# Side-chain changes at a nanobody's interface with YjbR

The nanobody covered a largely helical surface of the YjbR protein from Asticcacaulis, formed by a helix near the N-terminus, its adjoining loops and a helix near the C-terminus. Leucine, valine and alanine side chains made much of this surface nonpolar, while aspartate, glutamate, asparagine and arginine offered partners for salt bridges and hydrogen bonds.

Target sequence: MVDSALVHELVAVLPGAINDSTPERLIFSVRGRGFAWTFMQRDTPKQKRWPNRDVLAVSCPLDHKELLIEAAPDIFFDDAHYRGYPAVLVRLPAISADELANLLARAHAMQLNKPLKPKRPRQ

Starting nanobody: QVQLVETGGGLVQAGGSLRLSCAASGNISNAFILGWYRQAPGKQRELVAAILGPDGTSYADSVQGRFTISRDNAKNAVYLQMNSLTPEDTAVYFCNARSISPRNRRSVEEYWGQGTQVTVSS

The two are predicted to dock like this:
Amino acid sequence: MVDSALVHELVAVLPGAINDSTPERLIFSVRGRGFAWTFMQRDTPKQKRWPNRDVLAVSCPLDHKELLIEAAPDIFFDDAHYRGYPAVLVRLPAISADELANLLARAHAMQLNKPLKPKRPRQ
Amino acid sequence: QVQLVETGGGLVQAGGSLRLSCAASGNISNAFILGWYRQAPGKQRELVAAILGPDGTSYADSVQGRFTISRDNAKNAVYLQMNSLTPEDTAVYFCNARSISPRNRRSVEEYWGQGTQVTVSS
């Protein structure tokens, strides 16, 4: 069973990863781009969002997200706020440690390899 | 336990190529990070190239476009193709792997090879 402590250990070994997590919310980024964070759930339109510690949002290309959800809907799912957004929702109690490690490493690489901002002006 | 062994190092002229191999005694297909590091005399060890998850890669700026990291899960091996070598690439090159501990499925284990020398002459 995967919990937030394992998520912290997996992210700690990813090059350049920044941990801005609080006790209630996981927040991970690389080069200023988020790649994994606690899902802020809303059960009805009028309720405040709450941090669902059993669900991790993980950056993911949209075509891969659709494949993951189709292949293993007991692990991977989507939310109305995430429709069309390149992140998949992951049920931590359902995913294996090895699969989560690979998913996090892939998400980290996705954000690490995005094109950089334009270089500083020439002098 | 995983043991990593680097091969393919040696002496090469500037502009030349080498291919480093890293053979593993244990299964590295479950490693979620595989990497090559290097350390030149008097310098800190630095990351050269990494495979991040199943297909992500990262390269140091100094080797981008010249070096290619790859893996072969069937042969349980990691490779570094090094092209357009310069004397600044002279270093001991180390293979590295990180995976979930087989004894404790809640911790990460890290494995290093002993290193292989690459010397690039002008």
């Amino acid at each position: 069973m995967v919990d937030s402590a394992l998520v912290h250990e997996l992210v700690a070994v990813l090059p350049g990863a920044i941990n801005d997590s609080t006790p209630e919310r996981l927040i991970f980024s690389v080069r200023g781009r988020g790649f994994a964070w606690t899902f802020m759930q809303r059960d009805t339109p009028k309720q405040k969002r709450w941090p669902n510690r059993d669900v991790l949002a993980v950056s993911c290309p949209l075509d891969h997200k659709e494949l993951l959800i189709e292949a293993a809907p007991d692990i991977f799912f989507d939310d109305a706020h995430y429709r069309g957004y390149p992140a998949v929702l992951v049920r931590l109690p359902a995913i294996s440690a090895d699969e989560l490690a690979n998913l996090l490493a892939r998400a980290h690489a996705m954000q690490l390899n995005k094109p950089l901002k334009p270089k500083r002006p020439r002098q | 336990q995983v043991q990593l062994v680097e091969t393919g190092g040696g002496l090469v002229q500037a502009g030349g190529s080498l291919r480093l191999s890293c053979a593993a005694s244990g299964n590295i297909s479950n490693a979620f990070i595989l990497g090559w590091y290097r350390q030149a005399p008097g310098k800190q060890r630095e990351l050269v190239a990494a495979i991040l998850g199943p297909d992500g890669t990262s390269y140091a700026d100094s080797v981008q476009g010249r070096f290619t990291i790859s893996r072969d899960n069937a042969k349980n091996a990691v490779y570094l193709q090094m092209n357009s070598l310069t004397p600044e690439d002279t270093a001991v090159y180390f293979c590295n792997a990180r995976s979930i501990s087989p004894r404790n499925r809640r911790s990460v284990e890290e494995y290093w090879g002993q290193g292989t020398q690459v010397t690039v002459s002008s």

All structures and outcomes were computed rather than measured, with each effect judged by comparing predicted interfaces. Residues are numbered sequentially along each chain, not by an antibody scheme.

In the starting design, binder F32 and I33 in CDR1 covered the nonpolar patch around target V13. CDR2 lay along the C-terminal helix, where binder D55 formed a salt bridge with target R106, and CDR3 reached both helices. Each step altered the working design, meaning the best one found up to that point.

## Step 1: F32→D

Changing binder F32 in CDR1 to aspartate made predicted affinity fall sharply. The phenylalanine ring had spanned the two helices, touching target L10, V13, A101 and N102, and the variant could not be placed reliably on the target. A short, charged side chain probably left this mostly nonpolar site unfilled and was costly to remove from water. F32 was retained.

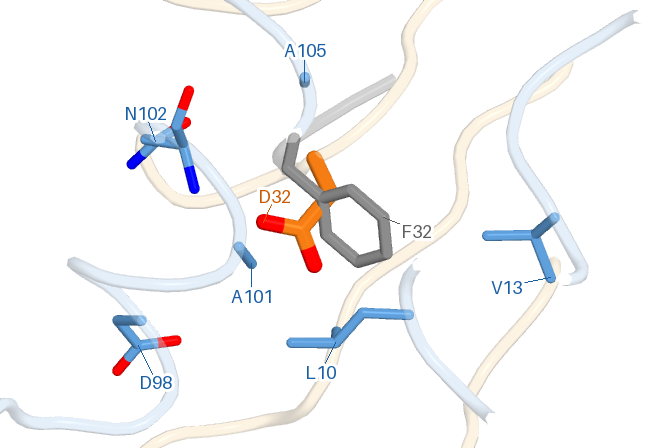
F32→D is overlaid on the earlier pose near target L10, V13, A101 and N102, with the old side chain gray, the new one orange and target residues blue. Throughout, dashed lines are the polar contacts of just the one model drawn; the text follows the consensus of the predictions, so the two can differ.

## Step 2: I33→L and G53→D

Together, I33→L in CDR1 and G53→D in CDR2 were strongly disfavored by the calculation. Binder I33 had rested against target V13 and L14, while binder G53 only grazed target N102 and A105. No dependable complex emerged. Aspartate may have been too large for the space beside the helix, but this step alone could not separate the two changes. Neither was kept.

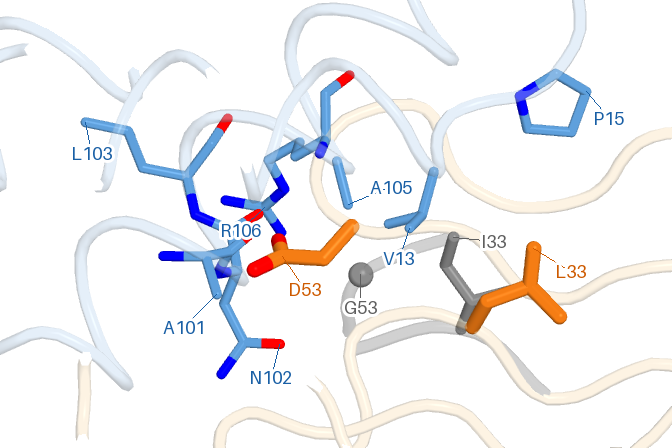
I33→L and G53→D are superimposed on the earlier pose, with target V13, P15, N102 and A105.

## Step 3: L52→I

The CDR2 change L52→I gave a poorer predicted binder and was dropped. Leucine had covered target A105 and A109, and with isoleucine the binding orientation became uncertain. These side chains are equal in size, but isoleucine branches closer to the backbone, a shape that may fit less well over the small alanines.

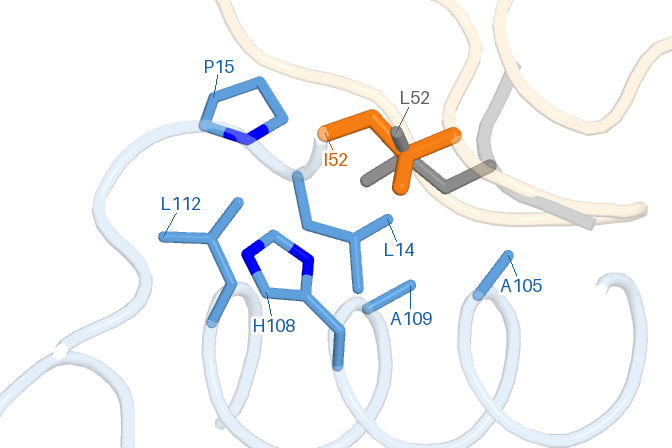
L52→I is shown beside target A105, H108, A109 and L112.

## Step 4: R106→S

Replacing the binder's R106 in CDR3 with serine was predicted to weaken binding greatly. The arginine had formed a salt bridge with target D3 and a hydrogen bond to the backbone of target M1. The variant had no well-defined position on the target, plausibly because serine lacks the reach and charge to engage the N-terminal segment. Arginine stayed.

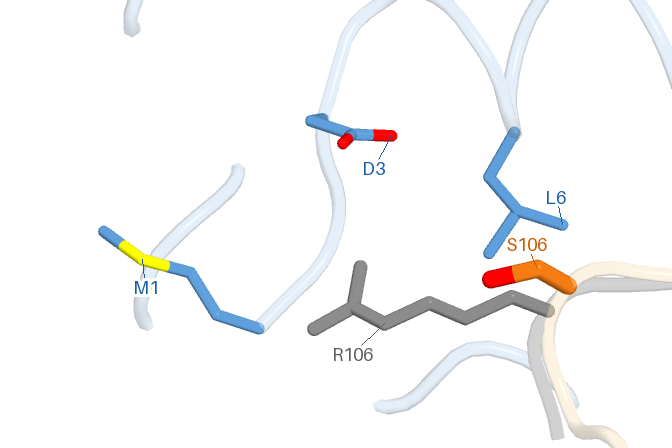
Binder R106→S appears with target M1, D3 and L6.

## Step 5: S107→G

The neighboring CDR3 change, S107→G, was computed to be highly unfavorable and was discarded. Serine had made only marginal contact with target L6 and E9, so its contacts did not explain why the variant lacked a reliable pose. Glycine allows more backbone motion and may have loosened the loop.

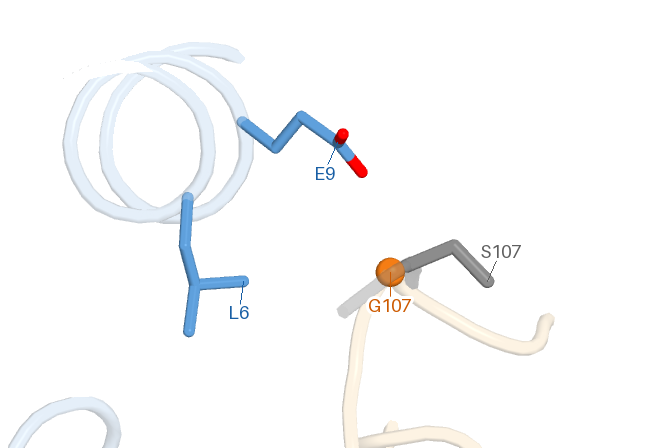
S107→G is drawn next to target L6 and E9.

## Step 6: N30→S and V108→Y

Combining N30→S in CDR1 with V108→Y in CDR3 produced a much poorer predicted binder. Binder N30 had no consistent contact with the target, and V108 lightly brushed target E9, L10 and V13. The new complex was too uncertain to interpret. Crowding of the helix by tyrosine was one possible cause, although an effect of S30 could not be excluded. Both changes were dropped.

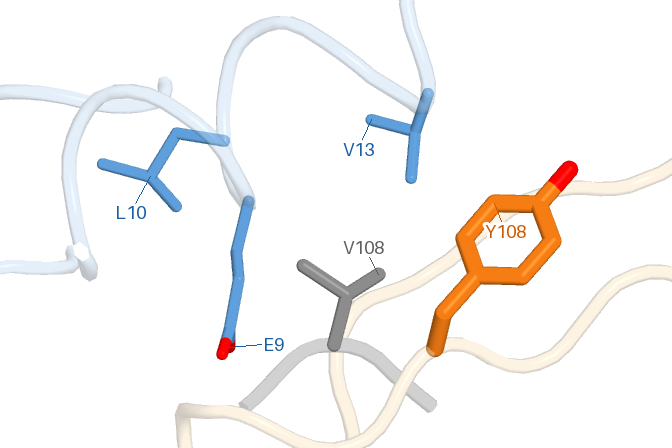
V108→Y is shown with target E9, L10 and V13.

## Step 7: R105→K

With R105→K in CDR3, predicted affinity rose. Lysine preserved the salt bridge that arginine had made with target D98, while the bridge between binder R106 and target D3 disappeared. The contacts therefore did not account for the gain, though the smaller charged group may have been easier for the loop to accommodate. K105 entered the working design.

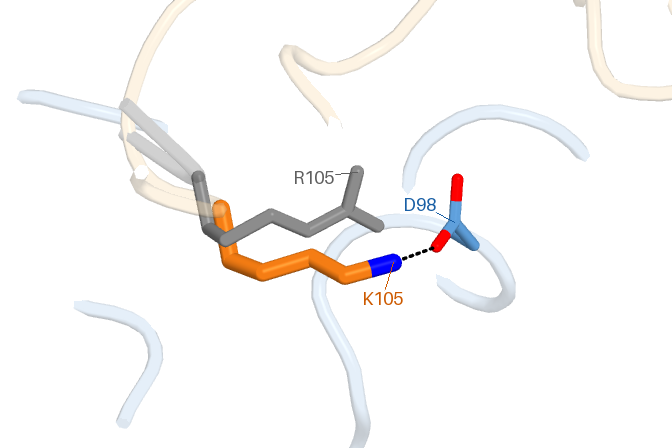
R105→K is shown alongside target D98.

## Step 8: G56→L

The CDR2 change G56→L was disfavored by the calculation. Glycine had scarcely reached target A109, whereas leucine lay against target R106, A109 and M110. Binder P54 also gained contact with target N102, and binder S58 gained a hydrogen bond to target N113. The added contacts did not explain the decline, which might reflect the strain of replacing a glycine in a loop. The working design kept G56 at this step.

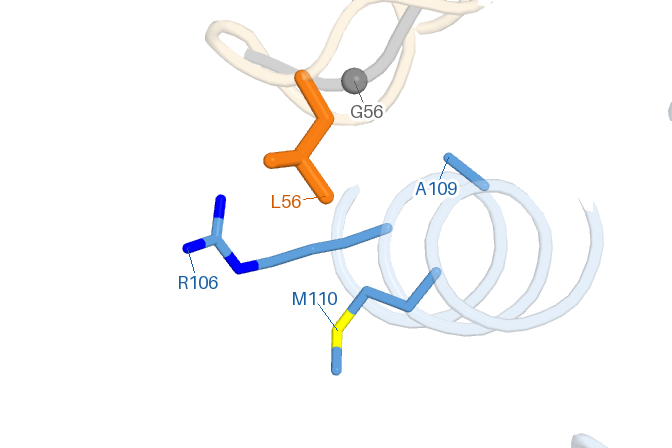
G56→L appears beside target R106, A109 and M110.

## Step 9: G56→L and V108→I

Pairing G56→L with V108→I in CDR3 was predicted to strengthen binding. L56 again met target R106, A109 and M110. In the working design, binder V108 had rested on target E9 and L10, with a hydrogen bond from its backbone to E9; isoleucine kept the packing without that bond. Elsewhere, binder S58 bonded to target N113, and binder R106 regained its bridge to target D3 and leaned on target L6.

Because G56→L alone had been unfavorable, the comparison showed that V108→I was beneficial when L56 was present. Its extra methyl group may have seated CDR3 better on the N-terminal helix. Whether L56 itself contributed remained unknown, and both changes were carried forward.

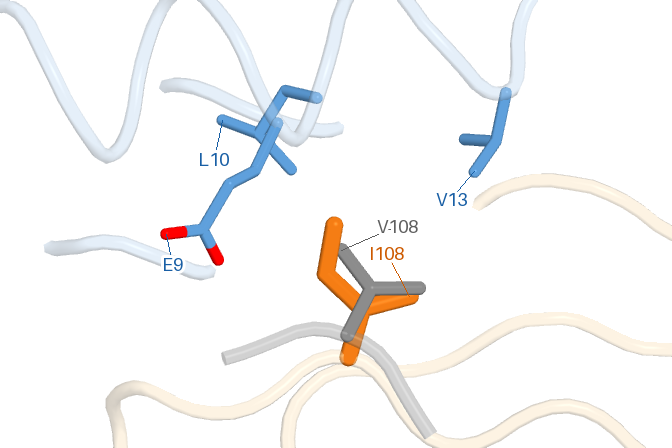
V108→I is drawn with target E9, L10 and V13.

## Step 10: P54→Y

Substituting tyrosine for binder P54 in CDR2 yielded a better predicted binder. Proline had contacted target N102 and R106. Tyrosine lay against N102 and also hydrogen-bonded to it, while the backbone of binder G53 gained a hydrogen bond to target R106. Tyrosine offers both a broad ring and a polar group, and removing proline may also have let the adjacent backbone adjust. Y54 joined the working design.

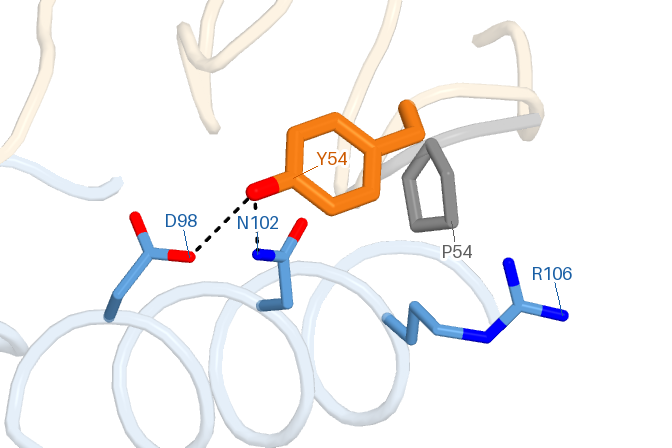
P54→Y is shown near target D98, N102 and R106.

## Step 11: G53→R and Y54→R

When G53→R and Y54→R were introduced together in CDR2, predicted affinity fell steeply. Binder G53 and Y54 had hydrogen-bonded to target R106 and N102, respectively, and no trustworthy arrangement was found for the variant. Two long, positive side chains near target R106 could have caused repulsion as well as crowding. Neither was adopted.

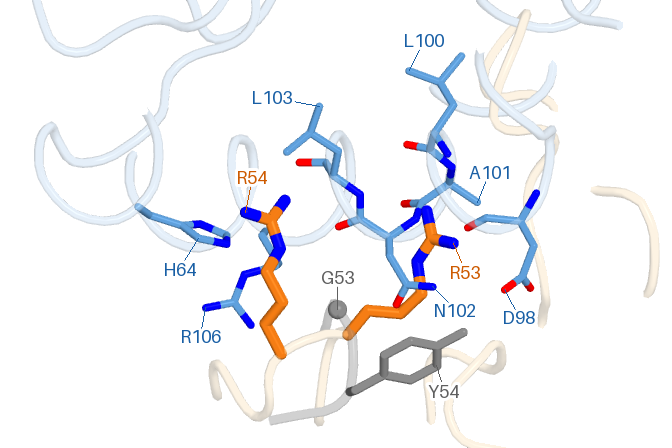
G53→R and Y54→R are overlaid on the earlier pose among target D98, A101, N102 and R106.

## Step 12: G53→F and Y54→L

At the same positions, G53→F with Y54→L was computed to be very unfavorable and was set aside. The hydrogen-bonded fit against target N102 and R106 gave way to an uncertain placement. Both new residues were uncharged, so repulsion could not be a general explanation at this site. Bulk at position 53, loss of the tyrosine, or both may have been responsible.

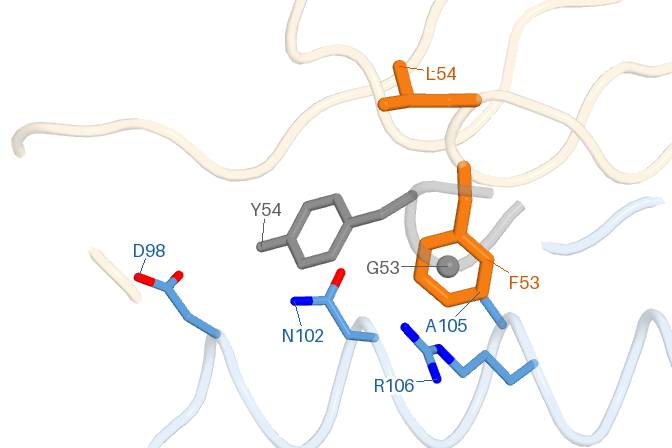
G53→F and Y54→L appear with target D98, N102, A105 and R106.

## Step 13: G53→F and T57→K

The CDR2 pair G53→F and T57→K was predicted to weaken binding severely. The backbones of binder G53 and T57 had bonded to target R106 and N113, respectively. Although Y54 remained, the variant again could not be positioned with confidence. This was consistent with a lack of room at position 53, but lysine may have contributed. The working design was unchanged.

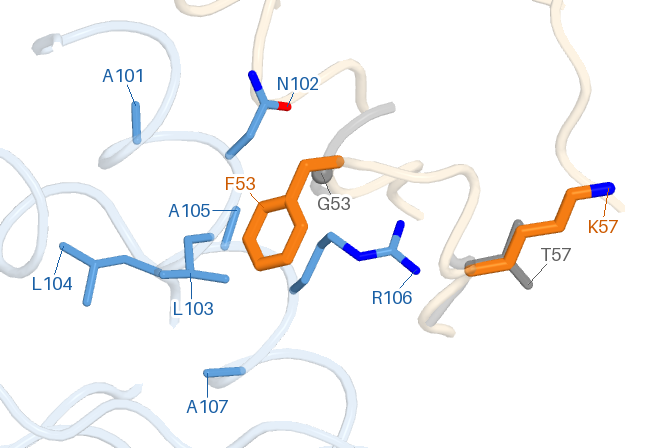
The G53→F and T57→K variant is laid onto the earlier pose beside target N102, A105 and R106.

## Step 14: I33→L

On its own, I33→L in CDR1 left predicted affinity essentially unchanged. Contact shifted from target V13 and L14 to target P15, apparently exchanging one nonpolar fit for a comparable one. This tolerance pointed to G53→D as the likelier cause of the loss in step 2, although the rest of the design had changed since then. I33 was retained.

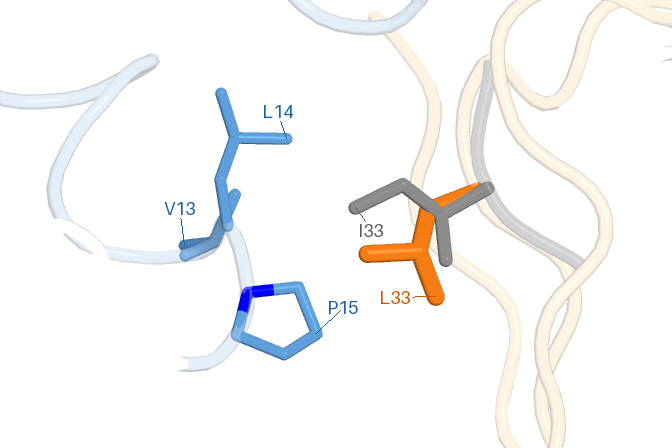
I33→L is shown next to target V13, L14 and P15.

## Step 15: I100→L

The CDR3 change I100→L gave a far poorer predicted binder. Isoleucine had covered target A97, D98 and A101; leucine kept A97 and D98 but reached target L10 in place of A101. Binder F32 lost contact with target N102, and binder R106 with target L6. Meanwhile, binder K105 gained packing and a renewed salt bridge with target D98, and binder I108 reached target V13. The different branching probably disturbed the fit between the helices more than these gains could offset. I100 stayed.

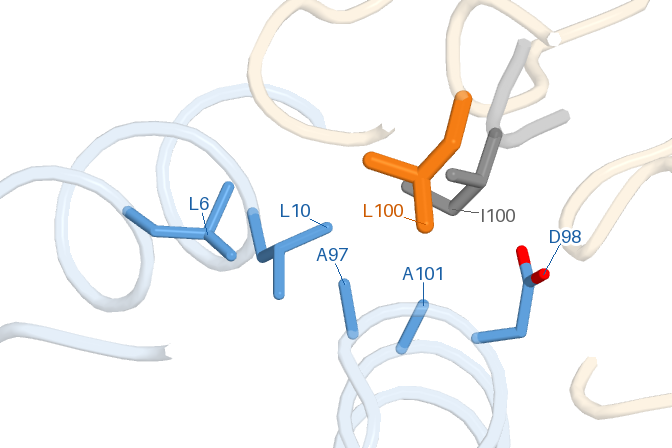
I100→L is drawn among target L6, L10, A97, D98 and A101.

## Step 16: G53→K and I108→V

G53→K in CDR2, combined with the CDR3 reversion I108→V, was heavily disfavored by the calculation. Binder G53 had bonded through its backbone to target R106, and I108 had rested on target E9 and L10. No reliable complex was obtained. Step 9 suggested a cost for valine, and the other G53 variants suggested one for lysine, but their shares could not be separated. Both changes were rejected.

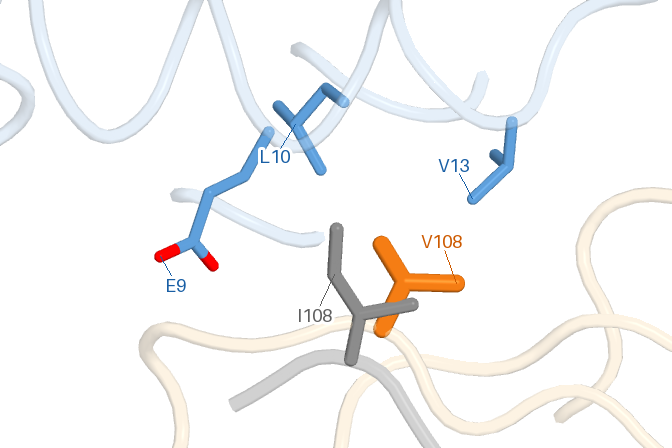
I108→V appears alongside target E9, L10 and V13.

## Step 17: F32→Y

With F32→Y in CDR1, predicted affinity fell by a large margin. Tyrosine still touched target V13 and A101 but lost the contacts that phenylalanine had made with target L10 and N102. The added hydroxyl probably displaced the ring from a snug, mostly nonpolar site, in keeping with the poor tolerance of aspartate there. F32 was kept.

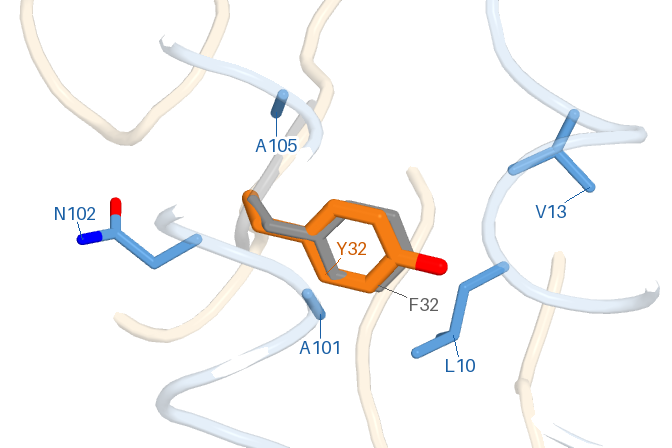
F32→Y is shown with target L10, V13, A101, N102 and A105.

## The resulting design

The best design was the one reached in step 10, carrying P54→Y, G56→L, R105→K and V108→I. It was a far better predicted binder than the starting nanobody.

Final sequence: QVQLVETGGGLVQAGGSLRLSCAASGNISNAFILGWYRQAPGKQRELVAAILGYDLTSYADSVQGRFTISRDNAKNAVYLQMNSLTPEDTAVYFCNARSISPRNKRSIEEYWGQGTQVTVSS

Its interface was modelled with confidence and included framework contacts, with binder L47 against target P15 and binder D61 in a salt bridge with target R31. The bridge from binder K105 to target D98 was not a steady feature of this complex.

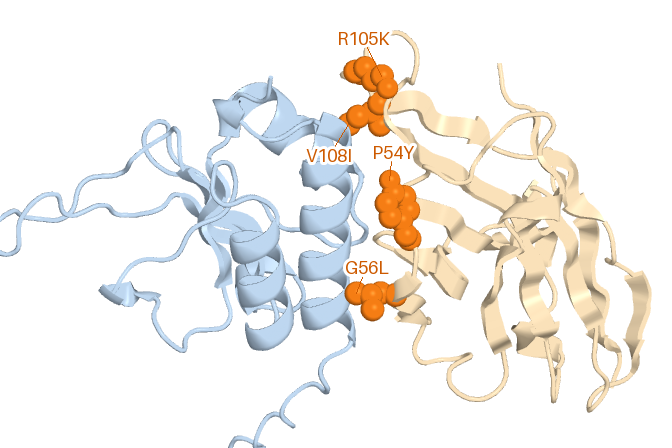
The whole final complex shows the target in pale blue and the binder in pale orange, with side chains that differ from the start as orange spheres.

## What this target wants from a binder

The predictions favored closely fitted nonpolar side chains across the two helices: binder F32 between target L10, V13 and A101, binder I100 on target A97 and A101, and binder L52 over target A105 and A109. Even closely related replacements were unfavorable at these positions, whereas binder position 33 accepted either isoleucine or leucine. At binder position 108, isoleucine was preferred to valine in the presence of L56, a residue that had not helped alone.

Around this core, the predictions favored binder Y54 against target N102, binder R106 toward target D3, and lysine over arginine at binder position 105. The salt bridge from binder D55 to target R106 and the hydrogen bonds from binder T57 and S58 to target N113 also featured in the modelled interface, although their individual value was untested.

The calculations argued against polar groups at binder position 32, serine at 106 and glycine at 107. They also suggested keeping binder G53, since every variant with a side chain there fared far worse, though always alongside a second change. Overall, side-chain shape appeared to matter more for predicted affinity than simply adding contacts.